Student: The target is the PadR N-terminal domain-containing protein, a bacterial transcription regulator: MQRLTRTTTRTLVAFLEGPGSWRYGYDLMKAADISSGTLYPLLARLTDAGWLESRWEESELPGKPRRQLYRLTATGRVQARHALERAQESWLRPPRPREA

The starting minibinder is: MVRAERRALARRYRRLARRVRRRGASRAVRRLLRAVAPALNDPAMVDEETNRDIAEILRRAEEELAR

Structure prediction before any mutation:
Amino acid sequence: MQRLTRTTTRTLVAFLEGPGSWRYGYDLMKAADISSGTLYPLLARLTDAGWLESRWEESELPGKPRRQLYRLTATGRVQARHALERAQESWLRPPRPREA
Amino acid sequence: MVRAERRALARRYRRLARRVRRRGASRAVRRLLRAVAPALNDPAMVDEETNRDIAEILRRAEEELAR
Repeated sequence: MQRLTRTTTRTLVAFLEGPGSWRYGYDLMKAADISSGTLYPLLARLTDAGWLESRWEESELPGKPRRQLYRLTATGRVQARHALERAQESWLRPPRPREA
Repeated sequence: MVRAERRALARRYRRLARRVRRRGASRAVRRLLRAVAPALNDPAMVDEETNRDIAEILRRAEEELAR
């Protein structure tokens, strides 16, 4: 079972806010509140695991740099949801007996 | 109905998994099937959105096998 880091959790939550939407890295940095140096290695790992797909934006003008867009695959959506549910119910957070 | 659809997806998954065990498959197909198995077995994940994603994963695996 793969453990979720705080950074991975924030990024997955950001993707799941719009699970079918293509997202720029800059938008993900803002939504997850993480730096580019943290985000892009994570995006590479998720892509290598098959959770993300990427594509280049369509450029309207010659010479303008194209930016990459990212989206969860169906695999990524299923696995991210499963991992987040297990993190919420994991032994790492013992039940708090709020006296009911 | 969501549960009937989930049962059909589970049968479809089992047929694919059996084929892969007997004849092998690419890394891509094996990864797709591994990704779906935990959700198929999780009662908390029986819903229309997850069924749709599972169906897409299985369709992708079938496409890869047809290449």

How does it sit?

Tutor: The structures and binding effects here, however plausible, are computed rather than measured. The binder's second and third helices and their connecting loop lie along one target helix. Binder Ala35, Glu56 and Ile57 cover the target's Ala74, Thr75, Val78 and Gln79 between them. Pro38, Asp42 and Met45 surround target His82, with Asp42 near the like-charged target Glu85. Glu49 and Asp53 form salt bridges with target Arg81 and Arg77 respectively, while Arg31 hydrogen-bonds to the backbone of target Asp48.

Student: Does binding get worse or better with Asp42Glu, Ala44Phe, Asp53Leu and Ile54Leu?

Tutor: Much worse, most likely, and no reliable pose emerges. Leucine cannot keep Asp53's salt bridge to target Arg77, which may matter, but four replacements share the blame.

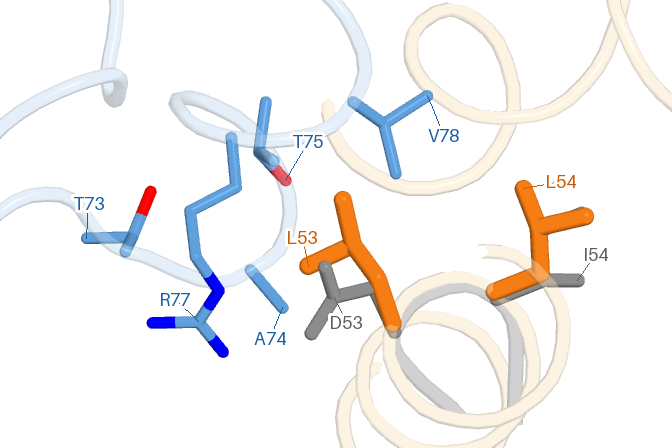
Asp53Leu and Ile54Leu overlaid on the earlier pose near target Arg77 and Val78, with old side chains gray, new ones orange and target residues blue. Dashes in these pictures mark polar contacts in a single prediction; the text counts only contacts that most of the models share.

Student: Is the Glu56Arg, Ile57Val mutant worth pursuing?

Tutor: No, it is predicted to bind far worse, with no dependable placement. Valine probably covers target Ala74, Thr75 and Val78 less fully, and Arg56 brings positive charge toward an arginine-bearing helix.

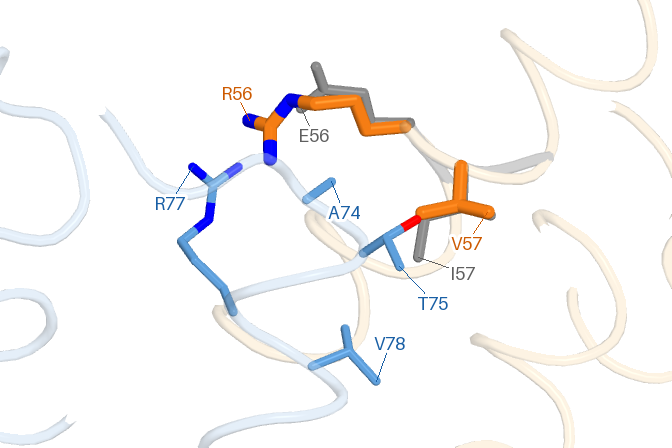
Glu56Arg and Ile57Val overlaid on the earlier pose by target Ala74, Thr75, Arg77 and Val78.

Student: Could Pro38Val with Met45Leu weaken the interaction?

Tutor: Yes, it likely weakens it greatly. Both positions keep their partners. Binder Asp53 loses contact with target Val78, while Ala39 gains it and Asp42 hydrogen-bonds to target His82. These shifts don't explain so large a drop.

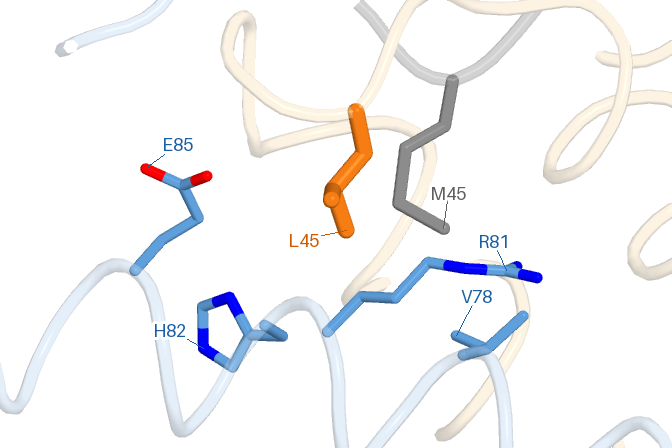
Met45Leu beside target Arg81, His82 and Glu85.

Student: Could Ala44Arg with Met45Leu give a tighter hold?

Tutor: Yes, a tighter hold is predicted, and this becomes the current lead. In the binder's loop, Ala44 only grazed target Glu85. Arginine reaches its backbone with a hydrogen bond and forms salt bridges with both Glu85 and target Glu89. Leu45 also extends its packing to Glu85. Charge pairing plausibly helps, though neither replacement is tested alone.

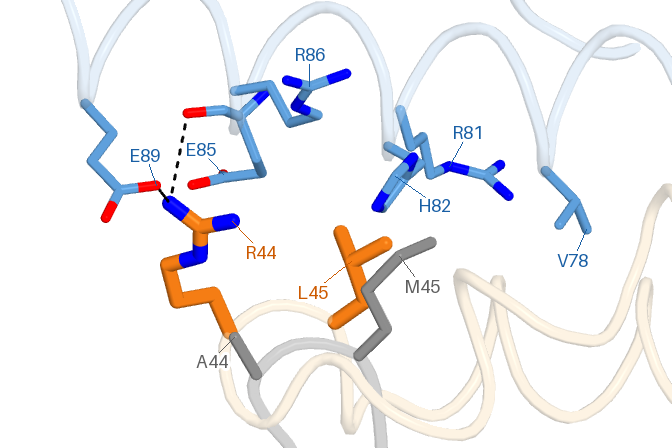
Ala44Arg and Met45Leu near target Arg81, His82, Glu85 and Glu89.

Student: Is binding diminished with Met1Ser and Asn41Arg?

Tutor: No, it is expected to stay about level, so the lead stands. Neither binder position makes lasting contact with the target, before or after.

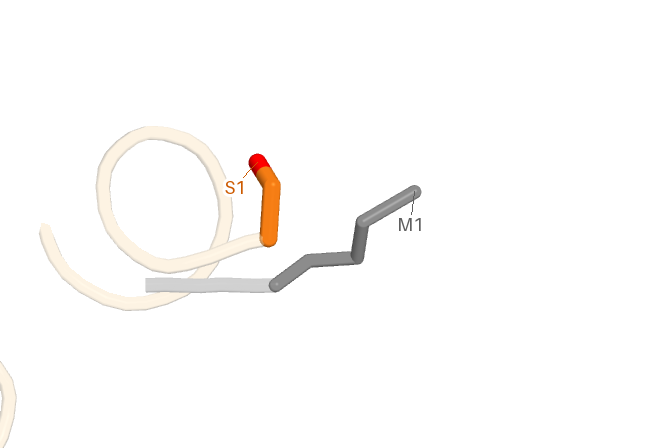
Met1Ser, with no target residue close enough to draw.

Student: Do Leu32Phe, Ala39His, Asp42Arg and Arg44Tyr make binding worse or better?

Tutor: Far worse, most likely. His39 and Tyr44 both reach target His82, but Arg42 lets go of it, and binder Arg31 loses a hydrogen bond to the backbone of target Ala49. Phe32, like the leucine, only brushes target Thr75. Tyrosine gives up both of Arg44's salt bridges, a cost the added packing may not repay.

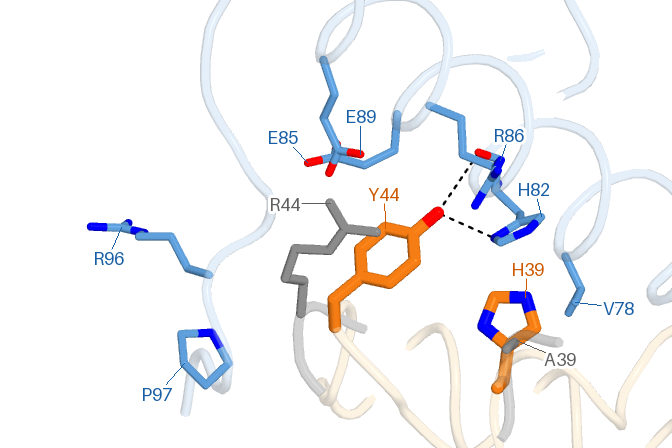
Arg44Tyr and Ala39His near target Val78, His82, Glu85 and Glu89, with the old binder overlaid on the new pose.

Student: Is Arg31Lys with Glu49Tyr worth pursuing?

Tutor: No, predicted binding is much poorer and the pose is uncertain. Tyrosine removes the negative charge paired with target Arg81. Lysine stays positive but may not reproduce arginine's hydrogen bonds to the backbone of target Asp48 and Ala49.

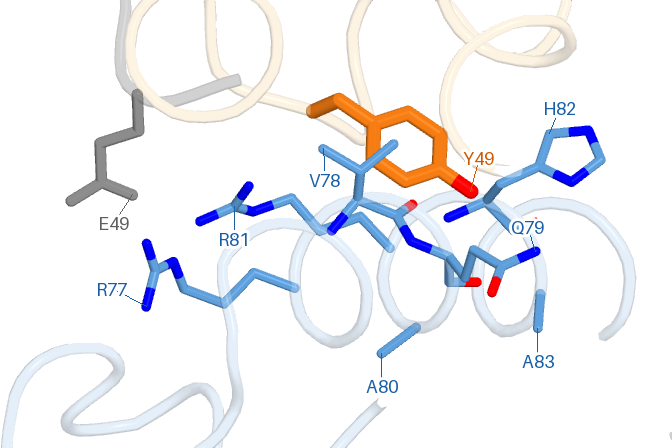
Glu49Tyr overlaid on the earlier pose near target Arg77, Val78 and Arg81.

Student: Could Arg31Pro, Asp42Glu, Leu45Met and Ile57Gln weaken the interaction?

Tutor: Yes, likely by a lot, and no convincing complex forms. Proline strains a helix and cannot donate Arg31's hydrogen bonds, while Gln57 puts a polar group against target Ala74, Thr75 and Val78. Either could outweigh the milder loop changes.

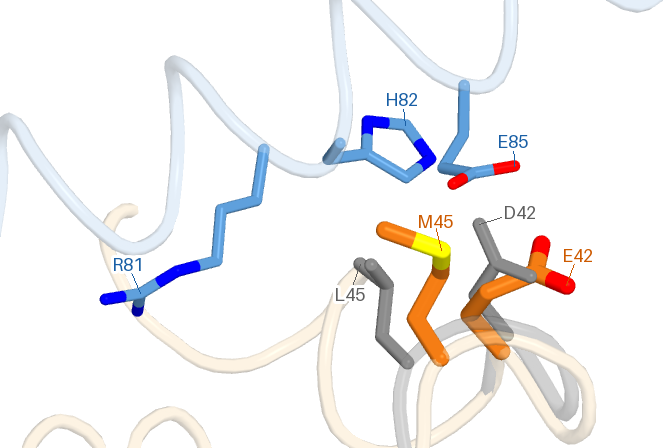
Leu45Met and Asp42Glu overlaid on the earlier pose by target Arg81, His82 and Glu85.

Student: Could Leu32Gln, Pro38Val, Ala39Gly and Asp42Asn tighten the hold?

Tutor: Yes, the modelled hold is tighter, and all four enter the current lead. Asn42 hydrogen-bonds to target His82, where aspartate simply rested against it, and removes a negative charge near target Glu85. Val38 keeps the His82 contact, Gln32 and Gly39 stay marginal, and Leu45 loses its contact with Glu85. No single replacement can be credited. Notice that Val38 and Leu45, which fared badly as a pair, now coexist, so context seems to matter.

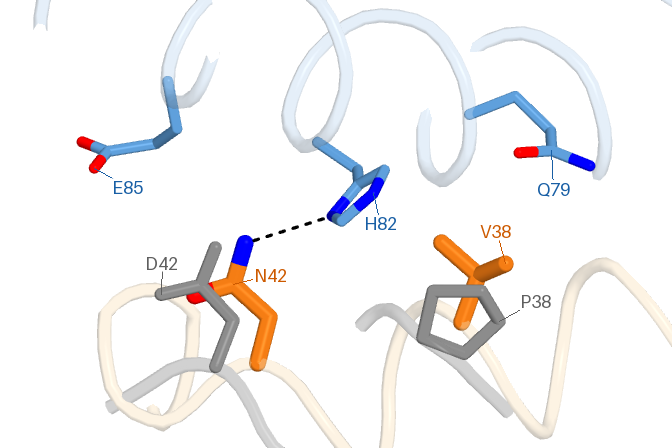
Asp42Asn and Pro38Val near target Gln79, His82 and Glu85.

Student: Is binding diminished with Arg19Ile, Asn42Asp, Ala61Val and Glu62Arg?

Tutor: No, it is predicted to be roughly undiminished, and the lead is kept. Only position 42 touches the target, and aspartate also hydrogen-bonds to His82, so asparagine seems dispensable. Binder Arg44 trades its salt bridge with target Glu85 for a backbone hydrogen bond, and Ile57 slips off target Val78.

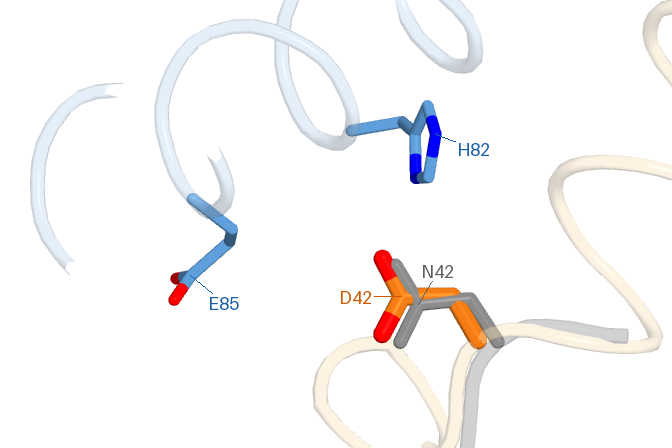
Asn42Asp beside target His82 and Glu85.

Student: Is binding worse or better with Arg12Glu, Ala25Gly, Arg31Gln and Asn42Asp?

Tutor: Much worse, most likely, with no trustworthy pose. Asp42 was just tolerated. Gln31 shortens the side chain reaching target Asp48 and Ala49, while positions 12 and 25 lie off the interface and might affect the fold. The cause is unresolved.

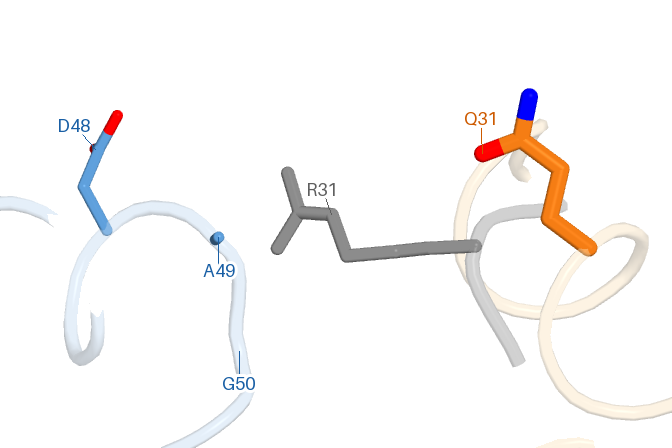
Arg31Gln overlaid on the earlier pose by target Asp48, Ala49 and Gly50.

Student: Is Val38Gln with Asp53His worth pursuing?

Tutor: No, it should bind far worse, and its placement is unreliable. In the lead, Asp53 pairs with both target Arg77 and Arg81, which histidine cannot do. Gln38 also puts a longer, polar side chain against target His82.

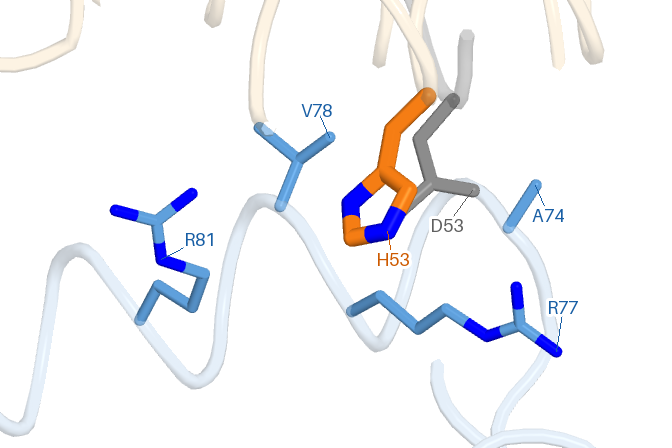
Asp53His near target Arg77, Val78 and Arg81.

Student: Could Val38Phe with Glu56Arg weaken the interaction?

Tutor: Yes, it likely weakens it sharply, leaving no settled pose. Phenylalanine may crowd target His82. Both mutants carrying Arg56, by target Ala74, have fared badly, perhaps through repulsion from target Arg77, though each has another replacement.

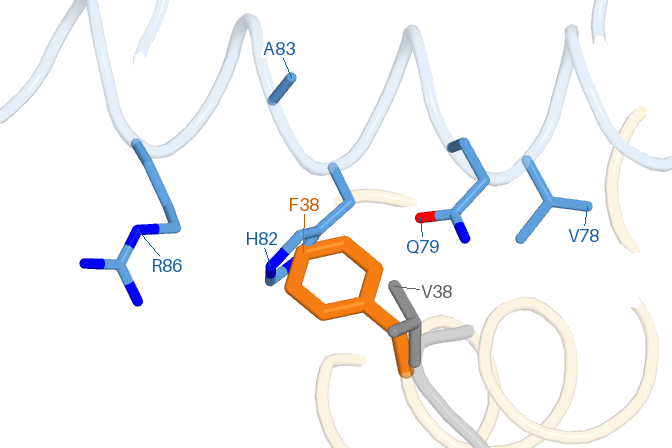
Val38Phe overlaid on the earlier pose near target Gln79, His82 and Arg86.

Student: Could Met1Gly, Ala28Gln, Arg34Lys and Asn41Arg give a tighter hold?

Tutor: No, the computed hold stays similar, so none is adopted. Lys34 skims target Gln79 as arginine did, and the others make no stable contact.

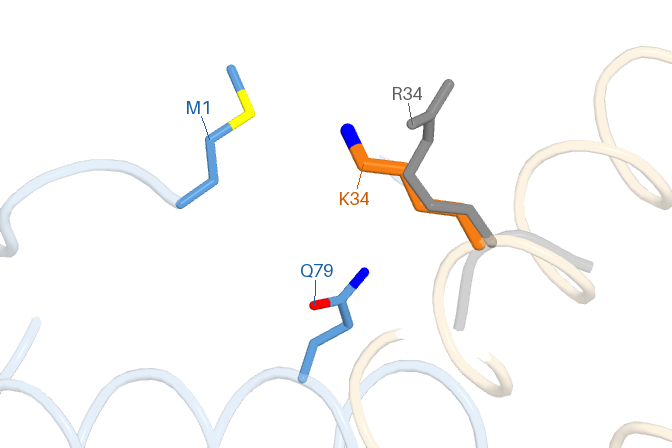
Arg34Lys with target Met1 and Gln79.

Student: Is binding diminished with Arg31Gln and Arg34Lys?

Tutor: No, it is predicted to be about the same, and the lead stays. Gln31 loses the hydrogen bond to target Ala49 but still rests against it and bonds to the backbone of target Asp48, which binder Arg27 now also reaches. Lys34 remains peripheral. So Gln31 alone probably doesn't explain the earlier collapse.

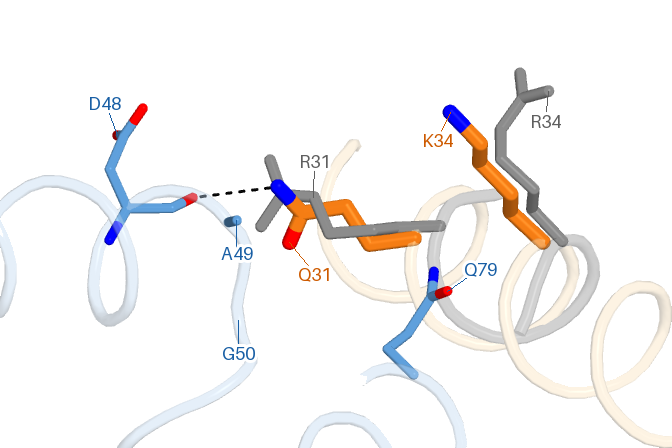
Arg31Gln and Arg34Lys near target Asp48, Ala49 and Gln79.

Student: Does binding get worse or better with Ala35Val, Gly39Met, Ile54Met and Ile57Phe?

Tutor: Far worse, most likely, with no credible pose. Ala35 and Ile57 already fit against target Thr75, and positions 39 and 54 border target Val78. Added bulk here may push the helices apart.

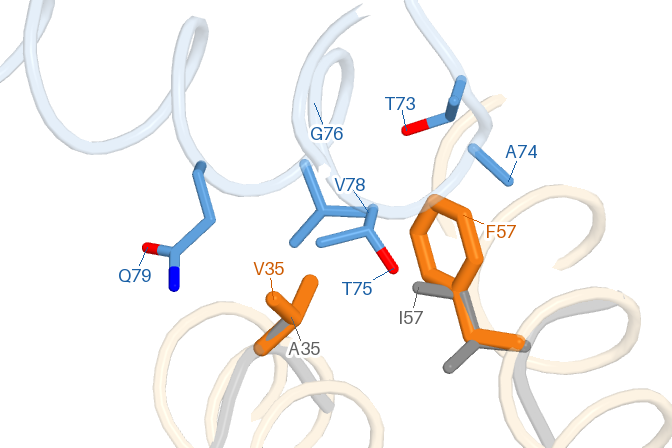
Ala35Val and Ile57Phe overlaid on the earlier pose by target Ala74, Thr75, Val78 and Gln79.

Student: Which design is best overall?

Tutor: The one carrying Leu32Gln, Pro38Val, Ala39Gly, Asp42Asn, Ala44Arg and Met45Leu. It is predicted to bind far better than the start, with a confidently modelled interface: MVRAERRALARRYRRLARRVRRRGASRAVRRQLRAVAVGLNNPRLVDEETNRDIAEILRRAEEELAR

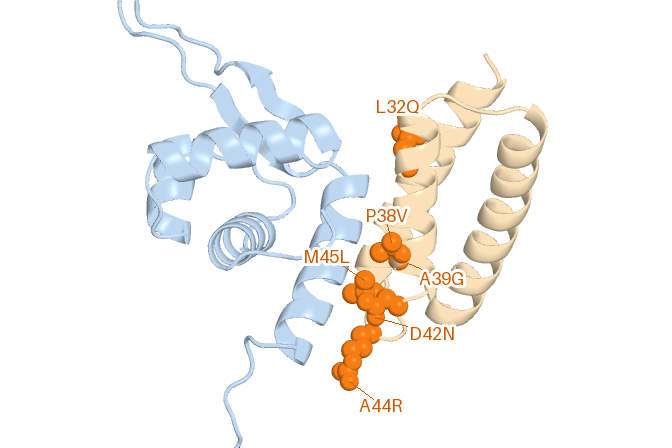
The whole final complex, with the target pale blue, the binder pale orange and side chains that differ from the start as orange spheres.

Student: What does this target want from a binder?

Tutor: The predictions favor matching the charges along its helix: binder Glu49 and Asp53 opposite target Arg81 and Arg77, and Arg44 opposite target Glu85 and Glu89. Around target His82, they favor modest nonpolar side chains, Val38 and Leu45, and a short hydrogen-bonding one, asparagine or aspartate, at 42. Binder Ala35 and Ile57 suit the snug patch around target Thr75, Glu56 rests on target Ala74, and arginine or glutamine at 31 can bond to the backbone of target Asp48.

They argue against removing those paired charges, putting arginine at 56, replacing Ile57, or adding bulk at 35, 38 and 39. Since every mutant combines replacements, these position-by-position preferences remain inferences.